Side-chain recognition between a minibinder and a DUF309 protein

The target, a DUF309 domain-containing protein from Rhodobacterales: MAWTGPLTLPPEPYFPGQNTRPSETYFAPFKAGVSGGVGELEECAAFSAGLSAFGERYYWEAHEFWEPVWMALPQNSVEKLFLRGLIQLANAGLKARMGKDGAALRILKLADAALAEALVRAGDAPILGMSRGAVQGLRRQAIEDSASIVHYDA

The starting binder, 67 residues long: MSAEELIRKYGIDRYEIRDLVMFYMMDEDEADREELISLLMRKYGISGEDARELARQEIAEYRRRRQ

The target site combined a loop region (Y14, P16, G17, R21), a largely nonpolar patch (W60, L94, M98, I107) and a basic flank (K95, K100, R106), with the acidic E64 and E67 nearby. The binder presented its second helix, bearing D19, L20, M22, F23 and M26, while D27, D29, D32 and E35 paired with the basic flank. All structures and effects on binding were computed, and none was measured. Each variant was built on, and compared with, the best design so far, called the template; mutations always refer to the binder.

The mutations D19E, D27G, D29G and E35R were predicted to destabilize the complex severely. D19 had hydrogen-bonded to target Y14 and paired with R21, D27 and D29 had paired with target R106, and E35 with K100. No reliable pose emerged, plausibly because three acids facing the basic flank were lost at once.

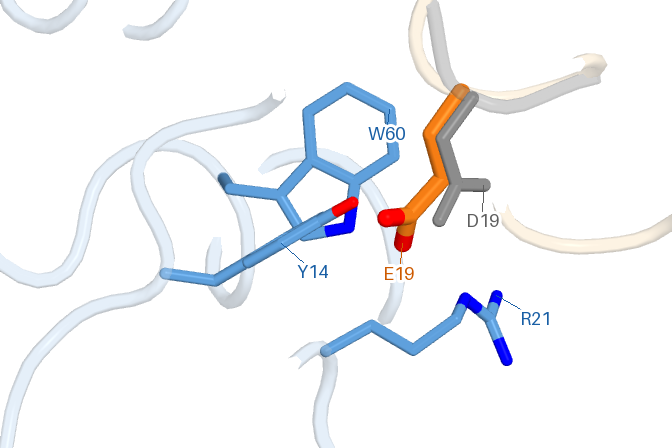
D19E laid onto the template's pose near target Y14, R21 and W60, with the old side chain gray, the new one orange and target residues blue. Here and below, any dashes link polar atoms that lie close in one sampled model; the text goes by what most predictions agree on, which may be fewer bonds.

With Y15W, D29S, D32E and R66Y, the modelled interface improved. W15 lay against target R21 as the tyrosine had, and S29 still touched R106 without the salt bridge. The longer E32 left R106 for target K95 and K100 and packed against A103. On the fourth helix, R66 had only brushed target W70, whereas Y66 packed against E67 and hydrogen-bonded to it. Any of these changes could have contributed, and all four entered the template.

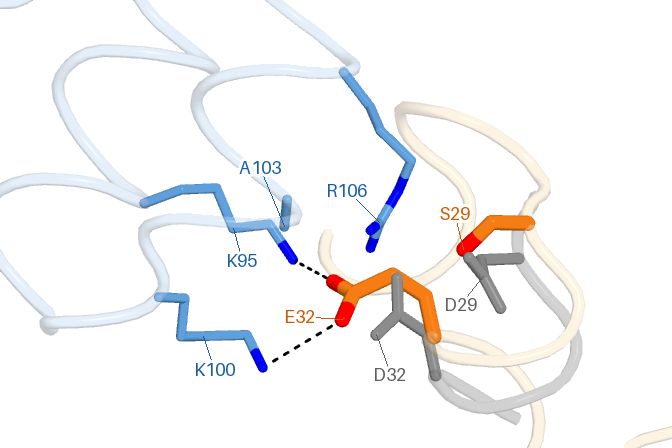
D32E and D29S with target K95, K100, A103 and R106.

R33L and A55V, in the third and fourth helices, were predicted to stabilize the complex. Neither position made lasting contact with the target before or after. Elsewhere, binder M26 gained packing against target K95, while E32 lost K100 and A103. The contacts did not explain the gain, although the more hydrophobic side chains may have steadied the binder's fold. Both were carried forward.

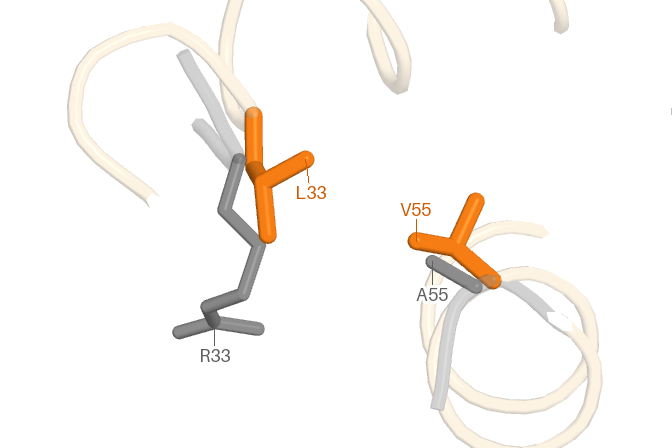
R33L and A55V, with no target residue close enough to be drawn.

When L20M and F23N were introduced, the modelled interface deteriorated. F23 had nestled among target P16, L94, M98 and the long side chains of K95 and K100. N23 kept P16 and the backbone hydrogen bond to K95, and added another bond to that lysine, but lost the remaining packing. M20 gave up P16 and only grazed G17. A new polar bond apparently could not repay the lost nonpolar contact, and the template was retained.

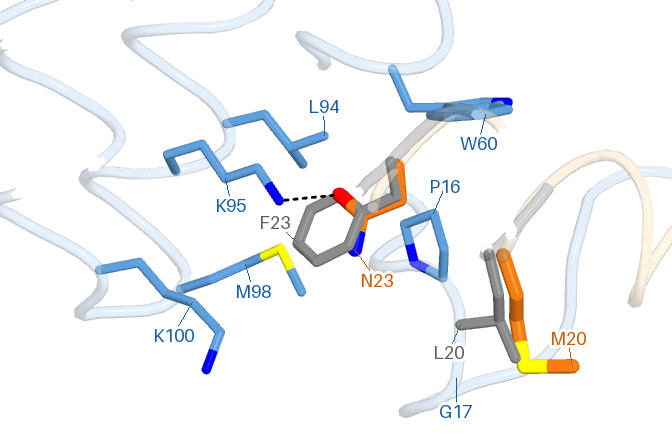
F23N and L20M with target P16, G17, W60, L94, K95, M98 and K100.

The pair D27K and E35Q was predicted to destabilize the complex and was not kept. The salt bridges to target R106 and K100 disappeared, and the binder adopted another pose, with K27 pairing with target E64 and E67 beside W60 and H63. Q35 made only glancing contacts. The reversed charge probably favored the acidic part of the target over the basic flank.

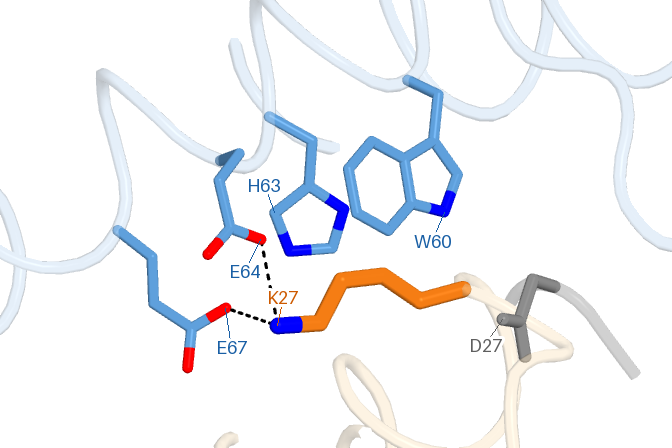
D27K with target W60, H63, E64 and E67, the old binder laid onto the new pose.

Combining F23I, M26F, D27S and E32R made the modelled interface deteriorate sharply, leaving no dependable pose. The variant changed the two hydrophobic residues flanking target K95, removed the acid paired with R106, and put a positive charge where E32 had paired with K95. Poorer fit and repulsion were both plausible, and the variant was dropped.

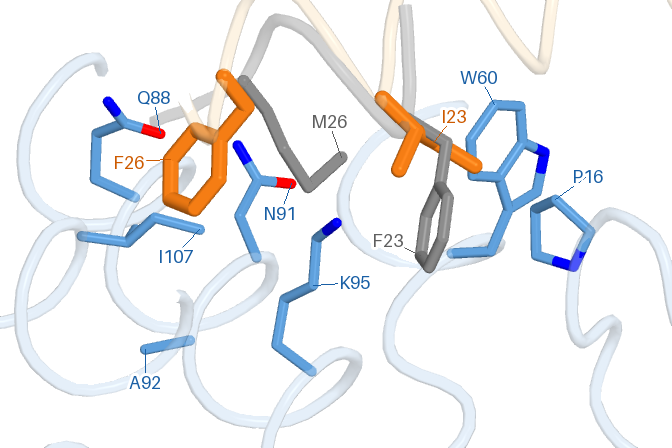
M26F and F23I laid onto the template's pose near target P16, W60, Q88, N91, K95 and I107.

A variant carrying L20I, F23M, Y24E and E35W was predicted to destabilize the complex greatly and was discarded. I20 kept target P16, and position 24 remained marginal. The pose shifted, however: M23 lay against target H63, N91 and L94, and W35 against P16 and G17 instead of K100. Binder D19 lost target Y14, and binder M22 lost W60. Without the ring at 23 and the charge at 35, the helix seemed to have slipped out of register.

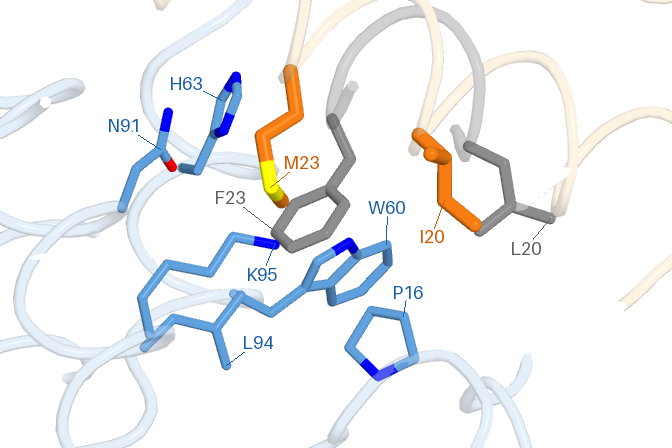
F23M and L20I with target P16, W60, H63, N91, L94 and K95, the old binder laid onto the new pose.

With F23D and L39F, the modelled interface deteriorated drastically, and the template stood. No credible pose was found. L39 had scarcely reached target G17, so suspicion fell mainly on D23, whose short, charged side chain would be costly to bury beside target L94 and M98. Crowding by F39 could not be excluded.

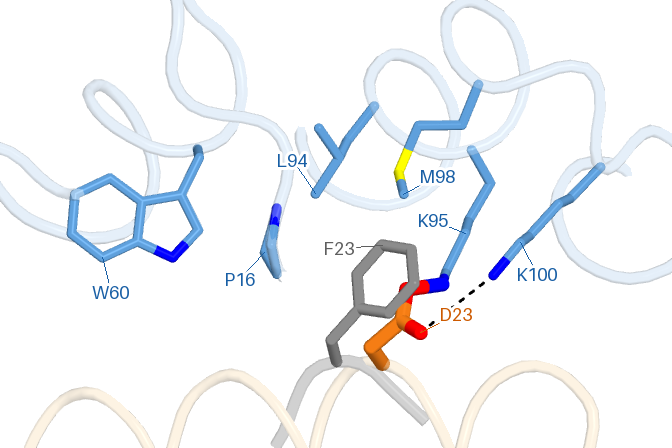
F23D with target P16, W60, L94, K95, M98 and K100.

M26F and Y66R together left the modelled interface about as good as before. F26 kept the methionine's packing against target N91, K95 and I107 and added W60 and H63, but lost a backbone hydrogen bond to Q88. R66 replaced the tyrosine's contacts with a salt bridge to the same target residue, E67. Position 26 appeared to have room for a ring, although opposing effects may have cancelled. Neither mutation was adopted.

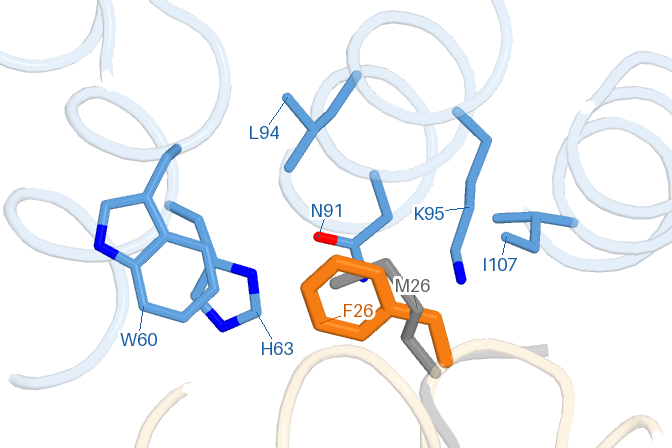
M26F with target W60, H63, N91, L94, K95 and I107.

The loop mutations E28G and A31I were predicted to leave the stability of the complex essentially unchanged. G28 lost a salt bridge to target R84 and packing against L110, while I31 rested against R106, which alanine had hardly reached. Either E28 contributed little or the new packing made up for it. The template stayed as it was.

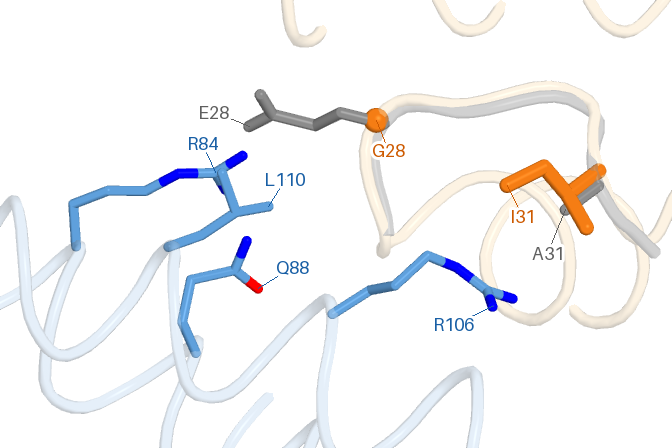
E28G and A31I with target R84, Q88, R106 and L110.

L20K, Y24D, D27E and A31L were predicted to destabilize the complex strongly and were set aside. L20 had covered target P16, D27 had fitted against R106 and I107, and Y24 and A31 had been peripheral. With no trustworthy pose, the cause was uncertain. Lysine was a poor chemical match for the proline ring, and glutamate at 27 preserved the charge but perhaps not the geometry.

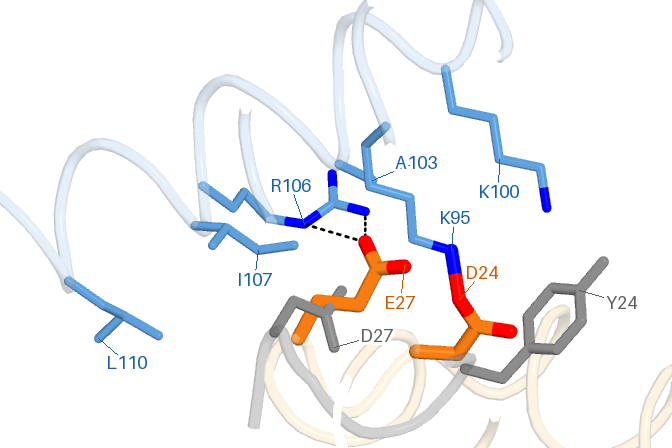
D27E and Y24D with target K95, K100, A103, R106, I107 and L110.

On introduction of R18F and E32R, the modelled interface deteriorated, so neither was retained. Removing R18 eliminated a like charge near target R21, but E32R broke the salt bridge to K95. The binder docked differently, with R32 paired to target E67 and F18 against L110. As with D27K, a positive charge in this loop accompanied a move toward the target's acids.

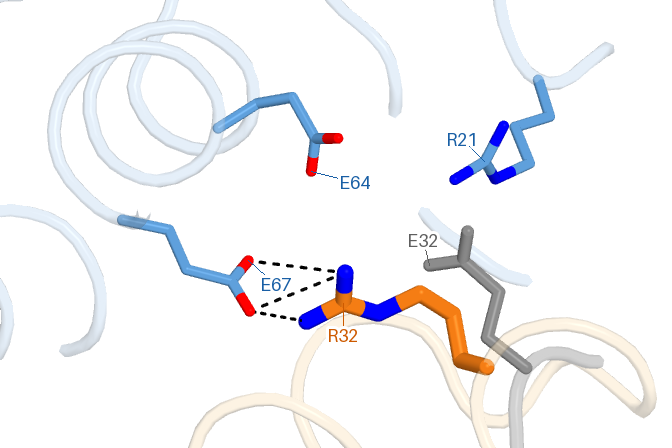
E32R with target R21, E64 and E67, the old binder laid onto the new pose.

L20Y with F23V was predicted to destabilize the complex markedly. Y20 covered target P16 and G17, but V23 kept only P16 and the backbone hydrogen bond to K95, and binder D19 lost its packing against target W60. Valine was presumably too short to reach target L94 and M98, suggesting that hydrophobicity alone was insufficient at 23. The template was kept.

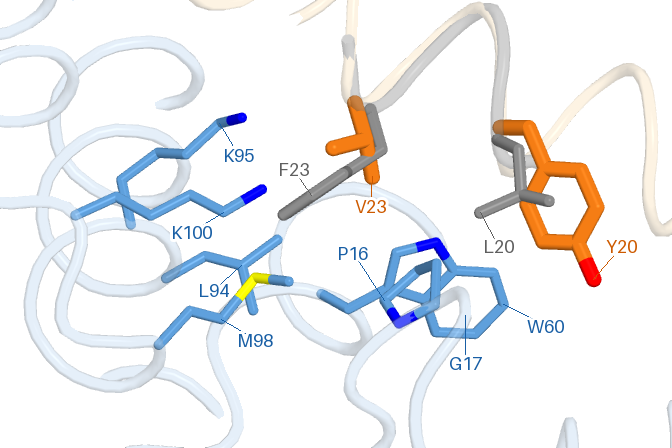
F23V and L20Y with target P16, G17, W60, L94, K95, M98 and K100.

The set F23Y, E28D, E32A and L39R caused the modelled interface to deteriorate steeply and went no further. Y23 preserved the phenylalanine's contacts except target K100, and R39 hydrogen-bonded to the backbone of G17. However, D28 and A32 no longer held the target, forfeiting salt bridges to R84 and K95. Since E28 had been lost before without net harm, the missing acid at 32 or the added hydroxyl at 23 seemed likelier causes.

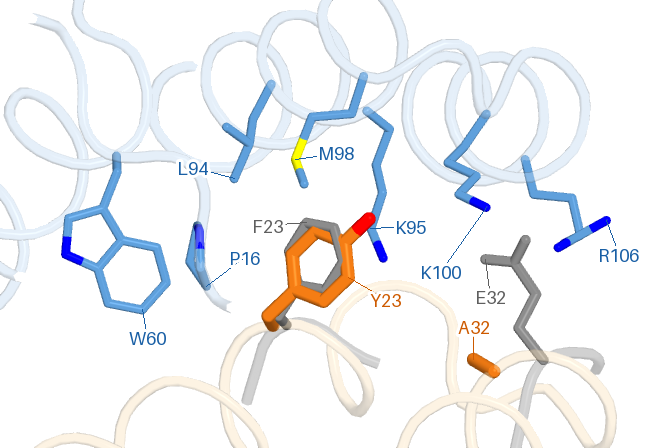
F23Y and E32A with target P16, W60, L94, K95, M98, K100 and R106.

D19W, L20P, D27W and E35Y were predicted to destabilize the complex profoundly, and no pose could be assigned with confidence. Bulky aromatics replaced the acids paired with target R21, R106 and K100. Proline, which lacks a backbone amide hydrogen, may also have distorted the binding helix where L20 had met target P16. None was carried forward.

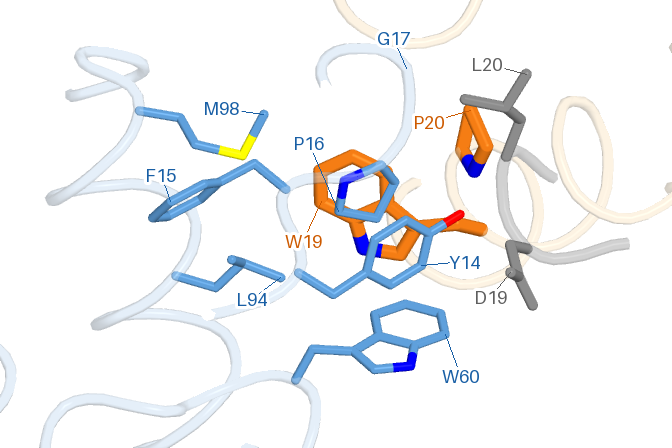
D19W and L20P laid onto the template's pose near target Y14, F15, P16, G17, W60, L94 and M98.

After F23M, E28K, E32R and E35L, the modelled interface deteriorated greatly, and the variant was rejected. The salt bridges to target R84, K95 and K100 vanished, and K28 and L35 found no stable partners. In a different pose, R32 paired with target E64 and E67, and M23 lay against E67 and I87. The binder had probably lost its electrostatic match to the basic flank.

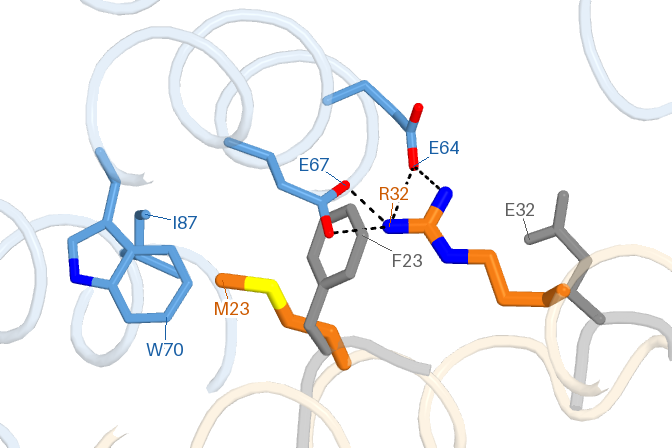
F23M and E32R with target E64, E67, W70 and I87, the old binder laid onto the new pose.

W15S, E16G, E35Q and Y66M were predicted to destabilize the complex and were not adopted. S15 still touched target R21, Q35 reduced the K100 salt bridge to a hydrogen bond, and M66 only skimmed E67 and W70. Position 16 stayed out of steady contact, though glycine may have loosened the helix. A new salt bridge between binder D27 and target K95 evidently did not compensate.

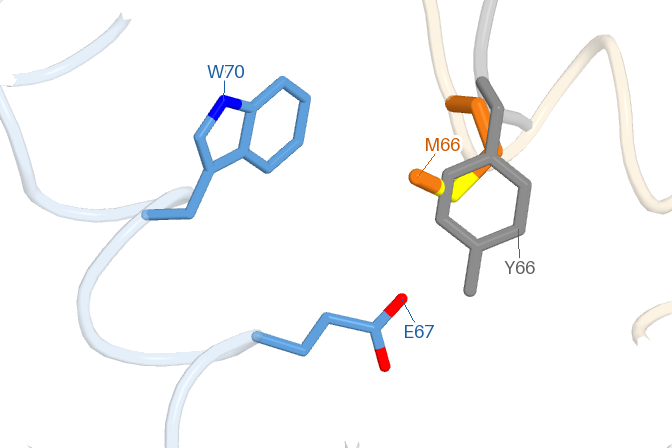
Y66M with target E67 and W70.

With E16Y, M22I, M26S and D27Q, the modelled interface deteriorated severely, and no convincing pose remained. E16 had made no regular contact, but M22 had packed against target W60 and H63, M26 against N91, K95 and I107, and D27 had paired with R106. Branching at 22, lost bulk at 26 and lost charge at 27 could each have contributed. The template was unchanged.

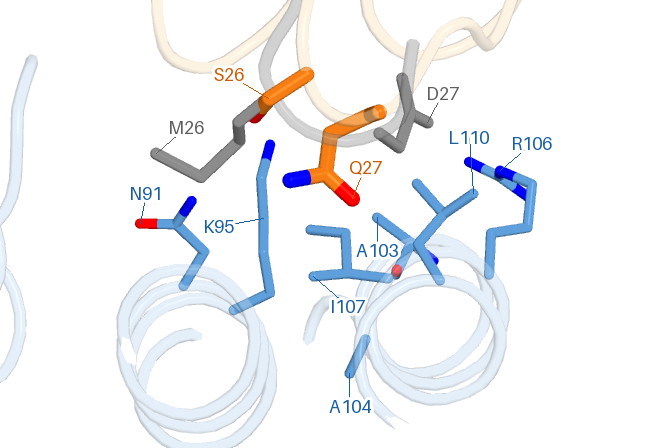
M26S and D27Q laid onto the template's pose near target N91, K95, A103, R106, I107 and L110.

The best design therefore carried Y15W, D29S, D32E, R33L, A55V and R66Y. Its interface was modelled with confidence, and it was predicted to form a far more stable complex than the starting binder.

Its sequence was: MSAEELIRKYGIDRWEIRDLVMFYMMDESEAELEELISLLMRKYGISGEDARELVRQEIAEYRRRYQ

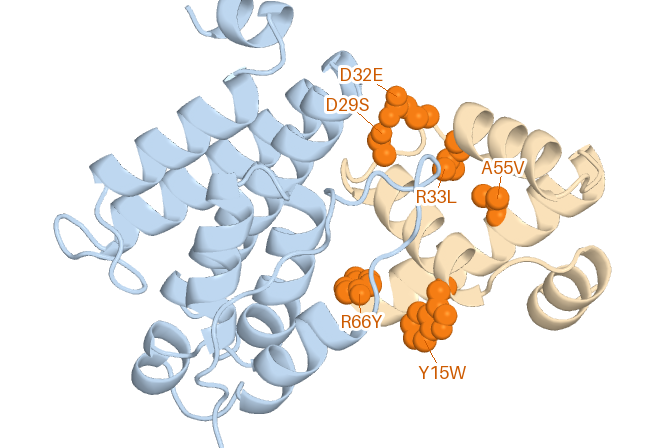
The whole final complex, with the target pale blue, the binder pale orange and side chains that differ from the start as orange spheres.

Because mutations came in groups, the preferences of single positions remained inferences. The predictions favored a hydrophobic helical face centered on binder F23, set among target P16, L94, K95 and M98; every variant that replaced it fared worse. Around it they favored leucine at 20 against target P16, methionine at 22 against W60 and H63, and a large nonpolar residue at 26 against I107. They also favored acids around this core: binder D19 for target Y14 and R21, D27 for R106, E32 for K95 and E35 for K100. Aromatics at 15 and 66 and nonpolar residues at 33 and 55 accompanied the gains, while 28, 29 and 31 appeared more permissive. The changes to avoid, on these predictions, were small or polar residues at 23, wholesale loss of the acids, and positive charges at 27 or 32, which repeatedly coincided with displaced or undefined poses.